Substitutions in a nanobody directed at archaeal phosphomevalonate dehydratase

An isoleucine, set among loops rich in acidic and polar residues, is the landmark of this site on the target, an archaeal phosphomevalonate dehydratase. All structures and binding outcomes described here come from computation, not experiment.

Target sequence: MAGRIIHPGNCKGPILYTEVPLLIYGGIDVSTGIILEEGHPLQGECIQDKILVFPRAKGSTVGSYTLLQVKANHQAPMAIINEHCEPIIATGVIMARIPCIDEIDIKRLKHANQLEIKEGNIMYC

Starting nanobody (VHH) sequence: DVQLQESGGGLVQAGGSLRLSCAASGSISRFNVMGWWRQAPGKEREFVARIKKSGATKLADSVKGRFTISIDSAENTLALQMNRLKPEDTAVYYCFAIKKNIYWGQGTQVTVSS

Here is the predicted structure of the unmutated complex.
Amino acid sequence: MAGRIIHPGNCKGPILYTEVPLLIYGGIDVSTGIILEEGHPLQGECIQDKILVFPRAKGSTVGSYTLLQVKANHQAPMAIINEHCEPIIATGVIMARIPCIDEIDIKRLKHANQLEIKEGNIMYC
Amino acid sequence: DVQLQESGGGLVQAGGSLRLSCAASGSISRFNVMGWWRQAPGKEREFVARIKKSGATKLADSVKGRFTISIDSAENTLALQMNRLKPEDTAVYYCFAIKKNIYWGQGTQVTVSS
Repeated sequence: MAGRIIHPGNCKGPILYTEVPLLIYGGIDVSTGIILEEGHPLQGECIQDKILVFPRAKGSTVGSYTLLQVKANHQAPMAIINEHCEPIIATGVIMARIPCIDEIDIKRLKHANQLEIKEGNIMYC
Repeated sequence: DVQLQESGGGLVQAGGSLRLSCAASGSISRFNVMGWWRQAPGKEREFVARIKKSGATKLADSVKGRFTISIDSAENTLALQMNRLKPEDTAVYYCFAIKKNIYWGQGTQVTVSS
């Protein structure tokens, strides 16, 4: 399947999937990549080297800085797949060089364990 | 302030068992998530297991069927029961707890000899 390329990149790896919007700023520990957001289904999971799949970010006015920090700390996700990537998050993935595709029906990825992203195409593994 | 203290680490032969405990200052019932991470020499840290306040558990694929995570409310401790230990389980094991922030213990060494 394919969507809108926010930042290009090829990768293959394990999925980390949620249908719940994700708080980027204040919701992710930048030194460990651990999701801290209280009440979130993925609380306690680590985003490092995952293909991170979520519908959209929430509370996002400084989320770009969070993405830069996790990248600098070697805790960044391998790629991000969204239903909608907000402009400030798009800025963050471009600046941090994190591959990102949006306009994806993420529910089609719900049962995947591994994904490959190649030239803007998302493939089941 | 939150202080976490691991115990139960040590040297064990392959196939053996260890039980790690994590004590917290104050009631552990205040945390939304507690769990264990580990770091082997020369490797990045990896997730081992976590338990939510609801009782829901998750374990890493590499330890499923061998490790069990639990909370002992009477002892106010988080536990990790580690069975059928393998040399690749050798690591420093860190307790963590999450409420608003994440808190870490100092780690306990687990060494599994072949």

Residues are numbered sequentially along each chain, without an antibody scheme. In the starting model, the binder's Trp37, Ile102 and Trp104 gather around target Ile34, while its CDR1 and CDR2 loops meet the target between Glu38 and Glu45. Each variant is made from the best design so far, the incumbent, and compared with it.

(1) Changing valine 33 to proline in CDR1 is predicted to diminish binding. The valine rests against target Gln43, whereas the variant cannot be placed reliably on the target. Proline restricts the backbone and removes an amide hydrogen, which may distort the loop.

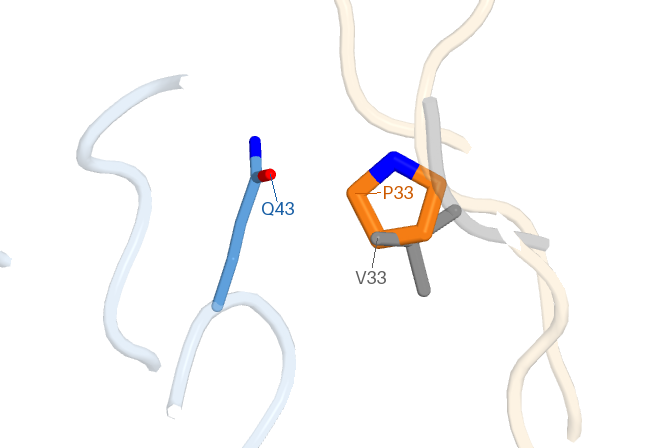
Valine 33 to proline beside target Gln43, with the old side chain gray, the new one orange and target residues blue. Each close-up shows one of several predicted models, with close polar atoms joined by dashes; the text goes by what most predictions agree on, which may be fewer bonds.

(2) Combining asparagine 32 to histidine in CDR1 with isoleucine 98 to serine in CDR3 gives a poorer predicted binder. In the incumbent, Asn32 hydrogen-bonds to target Glu38, and Ile98 lies against target Leu36 and Gln43. The variant yields no dependable complex, and either substitution could be responsible.

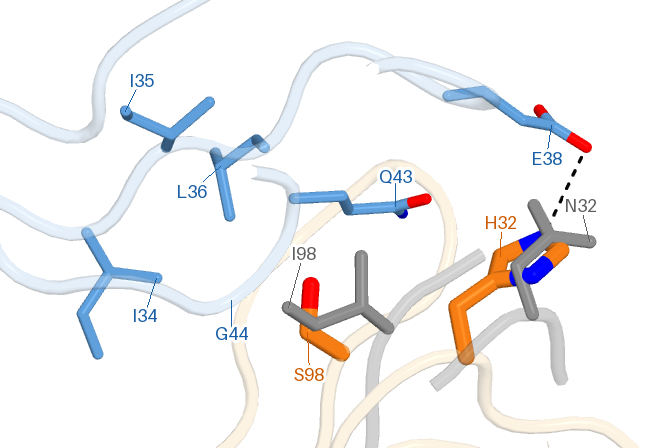
Asparagine 32 to histidine and isoleucine 98 to serine, with target Leu36, Glu38 and Gln43.

(3) With isoleucine 98 to tyrosine alone, the modelled interaction gets weaker. The variant's placement is uncertain, but the space beside target Leu36 and Gln43 may suit a compact aliphatic group better than a long aromatic one.

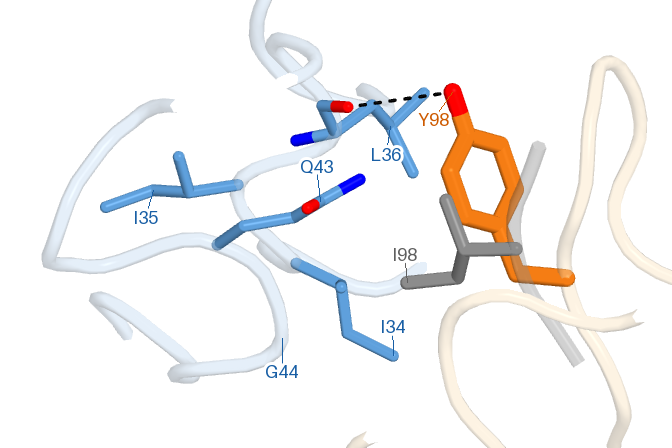
Isoleucine 98 to tyrosine, near target Ile34, Leu36 and Gln43.

(4) Shortening isoleucine 102 to valine in CDR3 also makes a poorer predicted binder. The isoleucine covers target Ile34 and Leu36. Losing a carbon plausibly leaves this nonpolar patch less well covered, although there is no trustworthy model of the variant complex to confirm it.

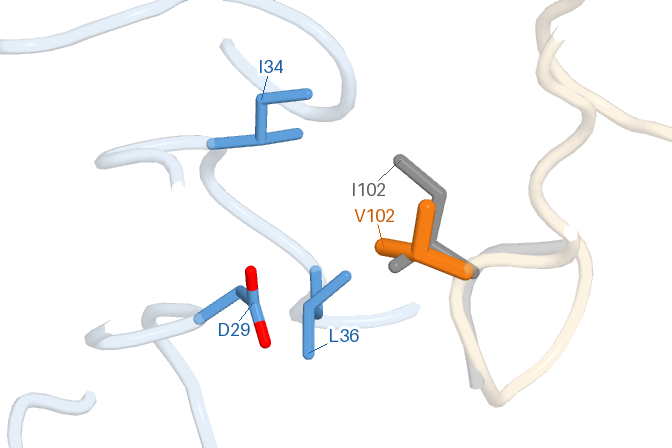
Isoleucine 102 to valine, with target Asp29, Ile34 and Leu36.

(5) Predicted binding is essentially unchanged by lysine 58 to glycine in CDR2. The lysine lies along target Glu45 and forms a salt bridge with it, while glycine makes no persistent contact. This bridge therefore seems dispensable here. The starting design remains the incumbent.

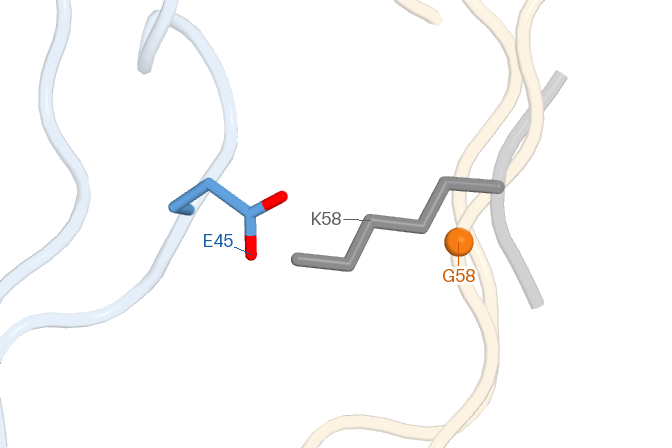
Lysine 58 to glycine, with target Glu45.

(6) Together, lysine 100 to arginine and isoleucine 102 to leucine in CDR3 are predicted to boost binding. Lys100 only grazes target Leu36, and arginine is similarly peripheral, brushing Leu36 and Glu38. Leu102 keeps the contact with target Ile34 but exchanges Leu36 for Asp29 and Thr32. The binder's Lys99 also gains a salt bridge to target Glu38. The loop may be better seated, though this comparison cannot divide the credit. Both substitutions are carried forward.

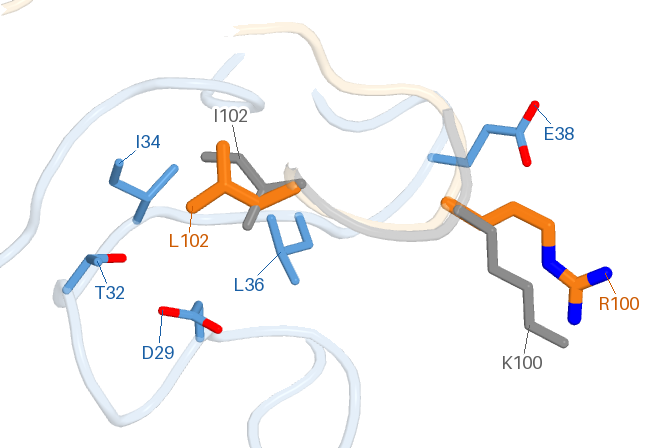
Lysine 100 to arginine and isoleucine 102 to leucine, with target Asp29, Thr32, Ile34, Leu36 and Glu38.

(7) The modelled interaction gets much weaker on changing arginine 50 to glycine in CDR2. The arginine forms a salt bridge with target Glu45, and the variant finds no convincing arrangement. Glycine removes bulk as well as charge and loosens the backbone, so the bridge need not be the cause.

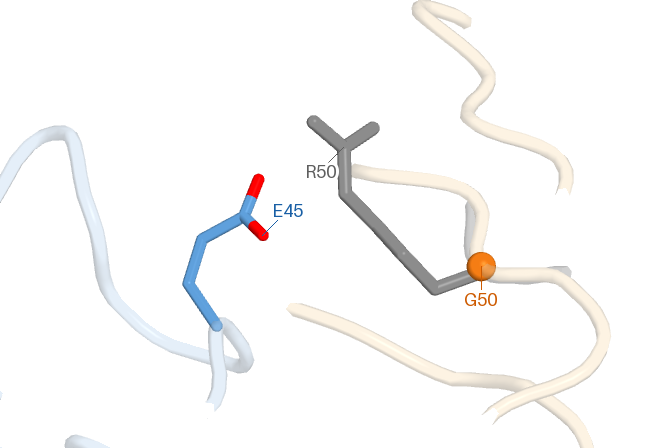
Arginine 50 to glycine, with target Glu45.

(8) Changing lysine 52 to arginine in CDR2 produces a better predicted binder. Lysine hydrogen-bonds to the backbone of target Pro41. Arginine keeps that bond, adds one to the backbone of Gln43 and forms a salt bridge with Glu45. Its broad guanidinium group probably spans acceptors that a single amino group cannot reach together. This variant becomes the incumbent.

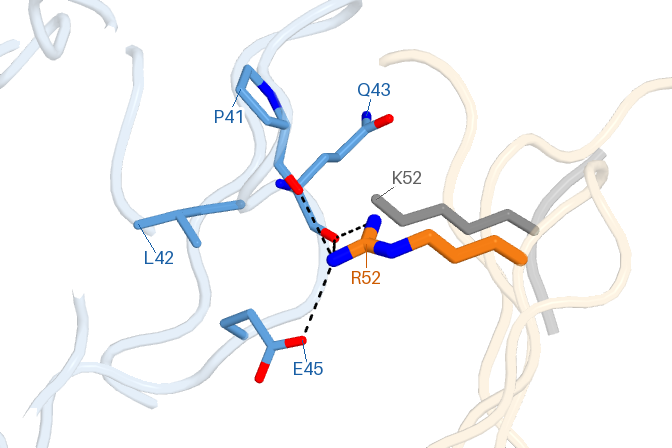
Lysine 52 to arginine, with target Pro41, Leu42, Gln43 and Glu45.

(9) Arginine 50 to leucine is predicted to boost binding greatly. The salt bridge to target Glu45 gives way to packing against Gly44, and the binder's Leu102 picks up the contact with target Asp29 also seen in variant 6. A glycine leaves the target backbone accessible, and leucine may supply a nonpolar cover that Gly50 could not. With the binder's Arg52 and Lys58 both available to Glu45, another positive charge may be unnecessary. Leu50 is retained.

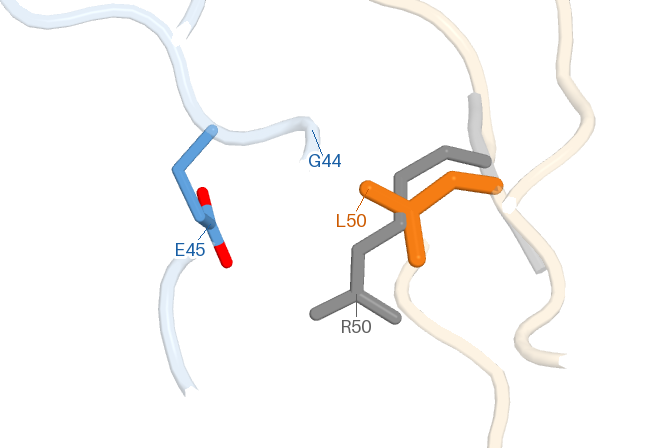
Arginine 50 to leucine, with target Gly44 and Glu45.

(10) Leucine 102 to tyrosine gives a far poorer predicted binder. Leucine fits against target Asp29, Thr32 and Ile34, whereas the variant has no well-defined position on the target. The rigid ring is probably too large for this spot.

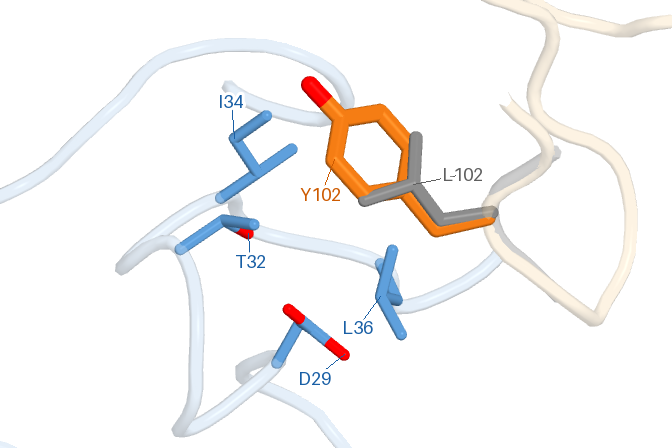
Leucine 102 to tyrosine, overlaid on the incumbent's pose, with target Asp29, Thr32, Ile34 and Leu36.

(11) Pairing arginine 52 to alanine with lysine 58 to glutamate is predicted to diminish binding sharply. No reliable complex emerges. Alanine cannot reproduce the arginine's bonds to the backbone of target Pro41 and Gln43, neither new residue can form a salt bridge with target Glu45, and glutamate may repel it. The separate costs are unknown.

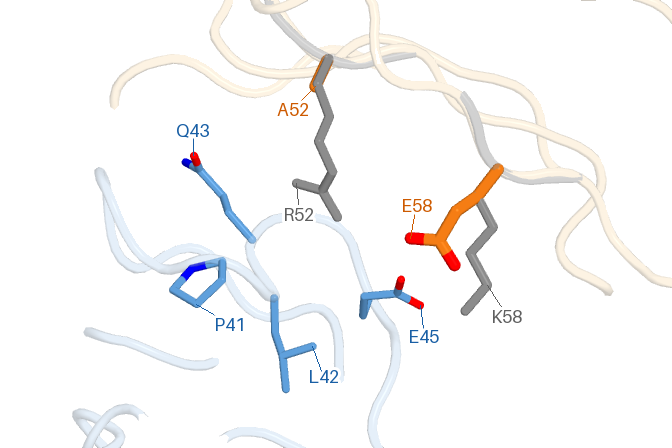
Arginine 52 to alanine and lysine 58 to glutamate, overlaid on the incumbent's pose, with target Pro41, Gln43 and Glu45.

(12) After valine 33 to isoleucine, the modelled interaction gets much weaker. Both side chains sit against target Gln43, so the contacts do not explain the loss. There may simply be little room for an extra carbon.

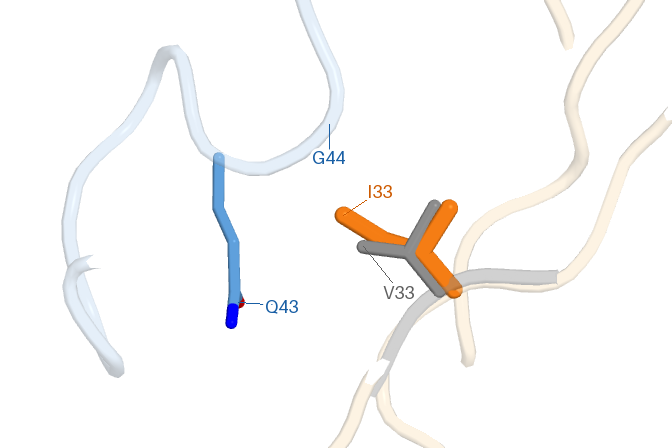
Valine 33 to isoleucine, with target Gln43 and Gly44.

(13) Reverting leucine 102 to isoleucine is predicted to diminish binding. Isoleucine still touches target Asp29 and Ile34 but meets Leu36 in place of Thr32. This isolates a benefit of leucine in the present background, perhaps because branching farther from the backbone directs its bulk toward Thr32.

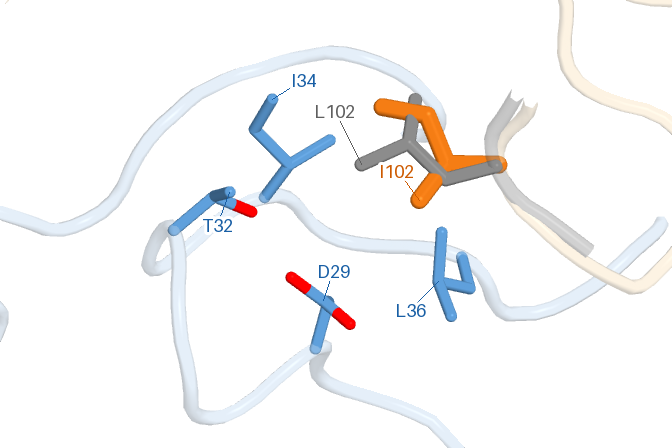
Leucine 102 to isoleucine, with target Asp29, Thr32, Ile34 and Leu36.

(14) The variant combining arginine 52 to valine with isoleucine 98 to leucine is a much poorer predicted binder. Its binding geometry is unresolved. Valine lacks the donors that link Arg52 to target Pro41, Gln43 and Glu45, and leucine may fit differently against target Leu36 and Gln43. Neither substitution can be blamed alone.

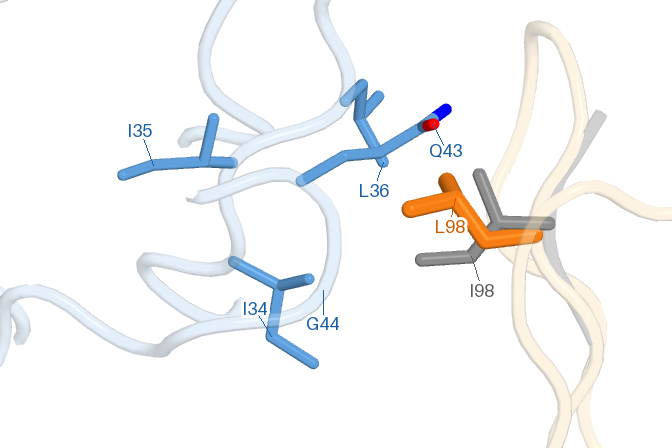
Isoleucine 98 to leucine, overlaid on the incumbent's pose, with target Ile34, Leu36 and Gln43.

(15) Arginine 100 to tyrosine makes the modelled interaction far weaker. Arginine only skims target Leu36 and Glu38. Tyrosine settles against Glu38, but the binder's neighbouring Lys99 loses its backbone hydrogen bond to target Gln43. A shifted CDR3, or the loss of positive charge near an acidic residue, could outweigh the added packing.

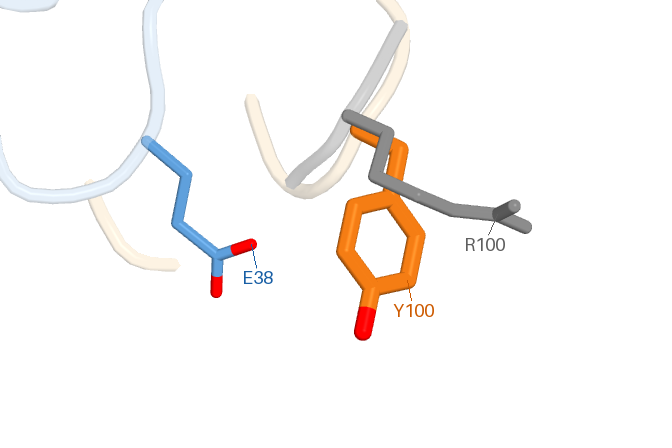
Arginine 100 to tyrosine, with target Glu38.

(16) Changing leucine 50 to glutamine yields a poorer predicted binder. Close packing against target Gly44 is replaced by glancing contact with Gly44 and Glu45, consistent with a preference for nonpolar bulk at this position. The incumbent stands.

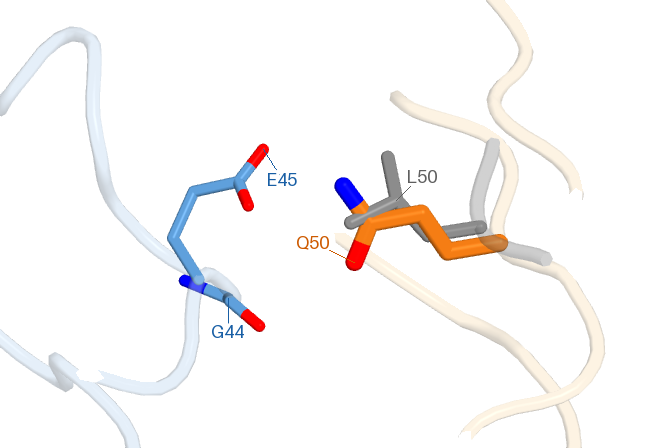
Leucine 50 to glutamine, with target Gly44 and Glu45.

The best design overall is variant 9, which carries arginine 50 to leucine, lysine 52 to arginine, lysine 100 to arginine and isoleucine 102 to leucine. It is a far better predicted binder than the starting nanobody, and its interface is modelled with confidence.

Final sequence: DVQLQESGGGLVQAGGSLRLSCAASGSISRFNVMGWWRQAPGKEREFVALIRKSGATKLADSVKGRFTISIDSAENTLALQMNRLKPEDTAVYYCFAIKRNLYWGQGTQVTVSS

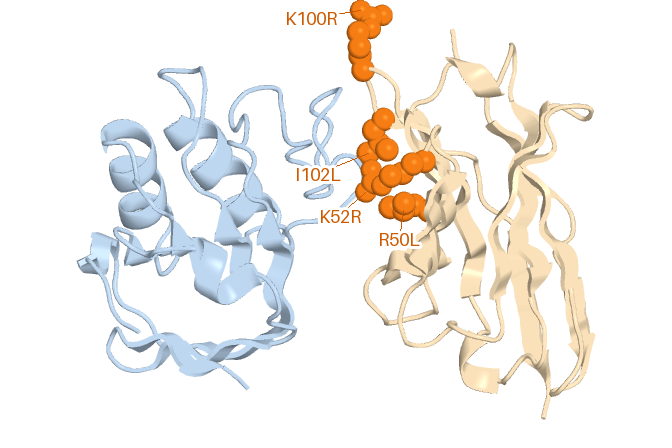
The whole final complex, with the target pale blue, the binder pale orange and the side chains that differ from the start as orange spheres.

Against this target, the predictions favor closely fitted aliphatic side chains on the binder: Leu50 over target Gly44, Leu102 against target Asp29, Thr32 and Ile34, Ile98 against target Leu36 and Gln43, and Val33 beside target Gln43. They also favor arginine at position 52, where it can engage both the target's backbone and its Glu45. The binder's framework contributes Trp37 and Trp104 around target Ile34, and Arg45 at target Thr32 and Gln75, although these positions are not varied.

The predictions disfavor aromatic rings at binder positions 98, 100 and 102, judging from tyrosine, along with glycine or polar residues at 50 and even small changes of shape at 33 and 102. A salt bridge is not valuable by default: the one from Lys58 appears dispensable in the starting design, and at position 50 nonpolar packing gives much stronger predicted binding once Arg52 is in place.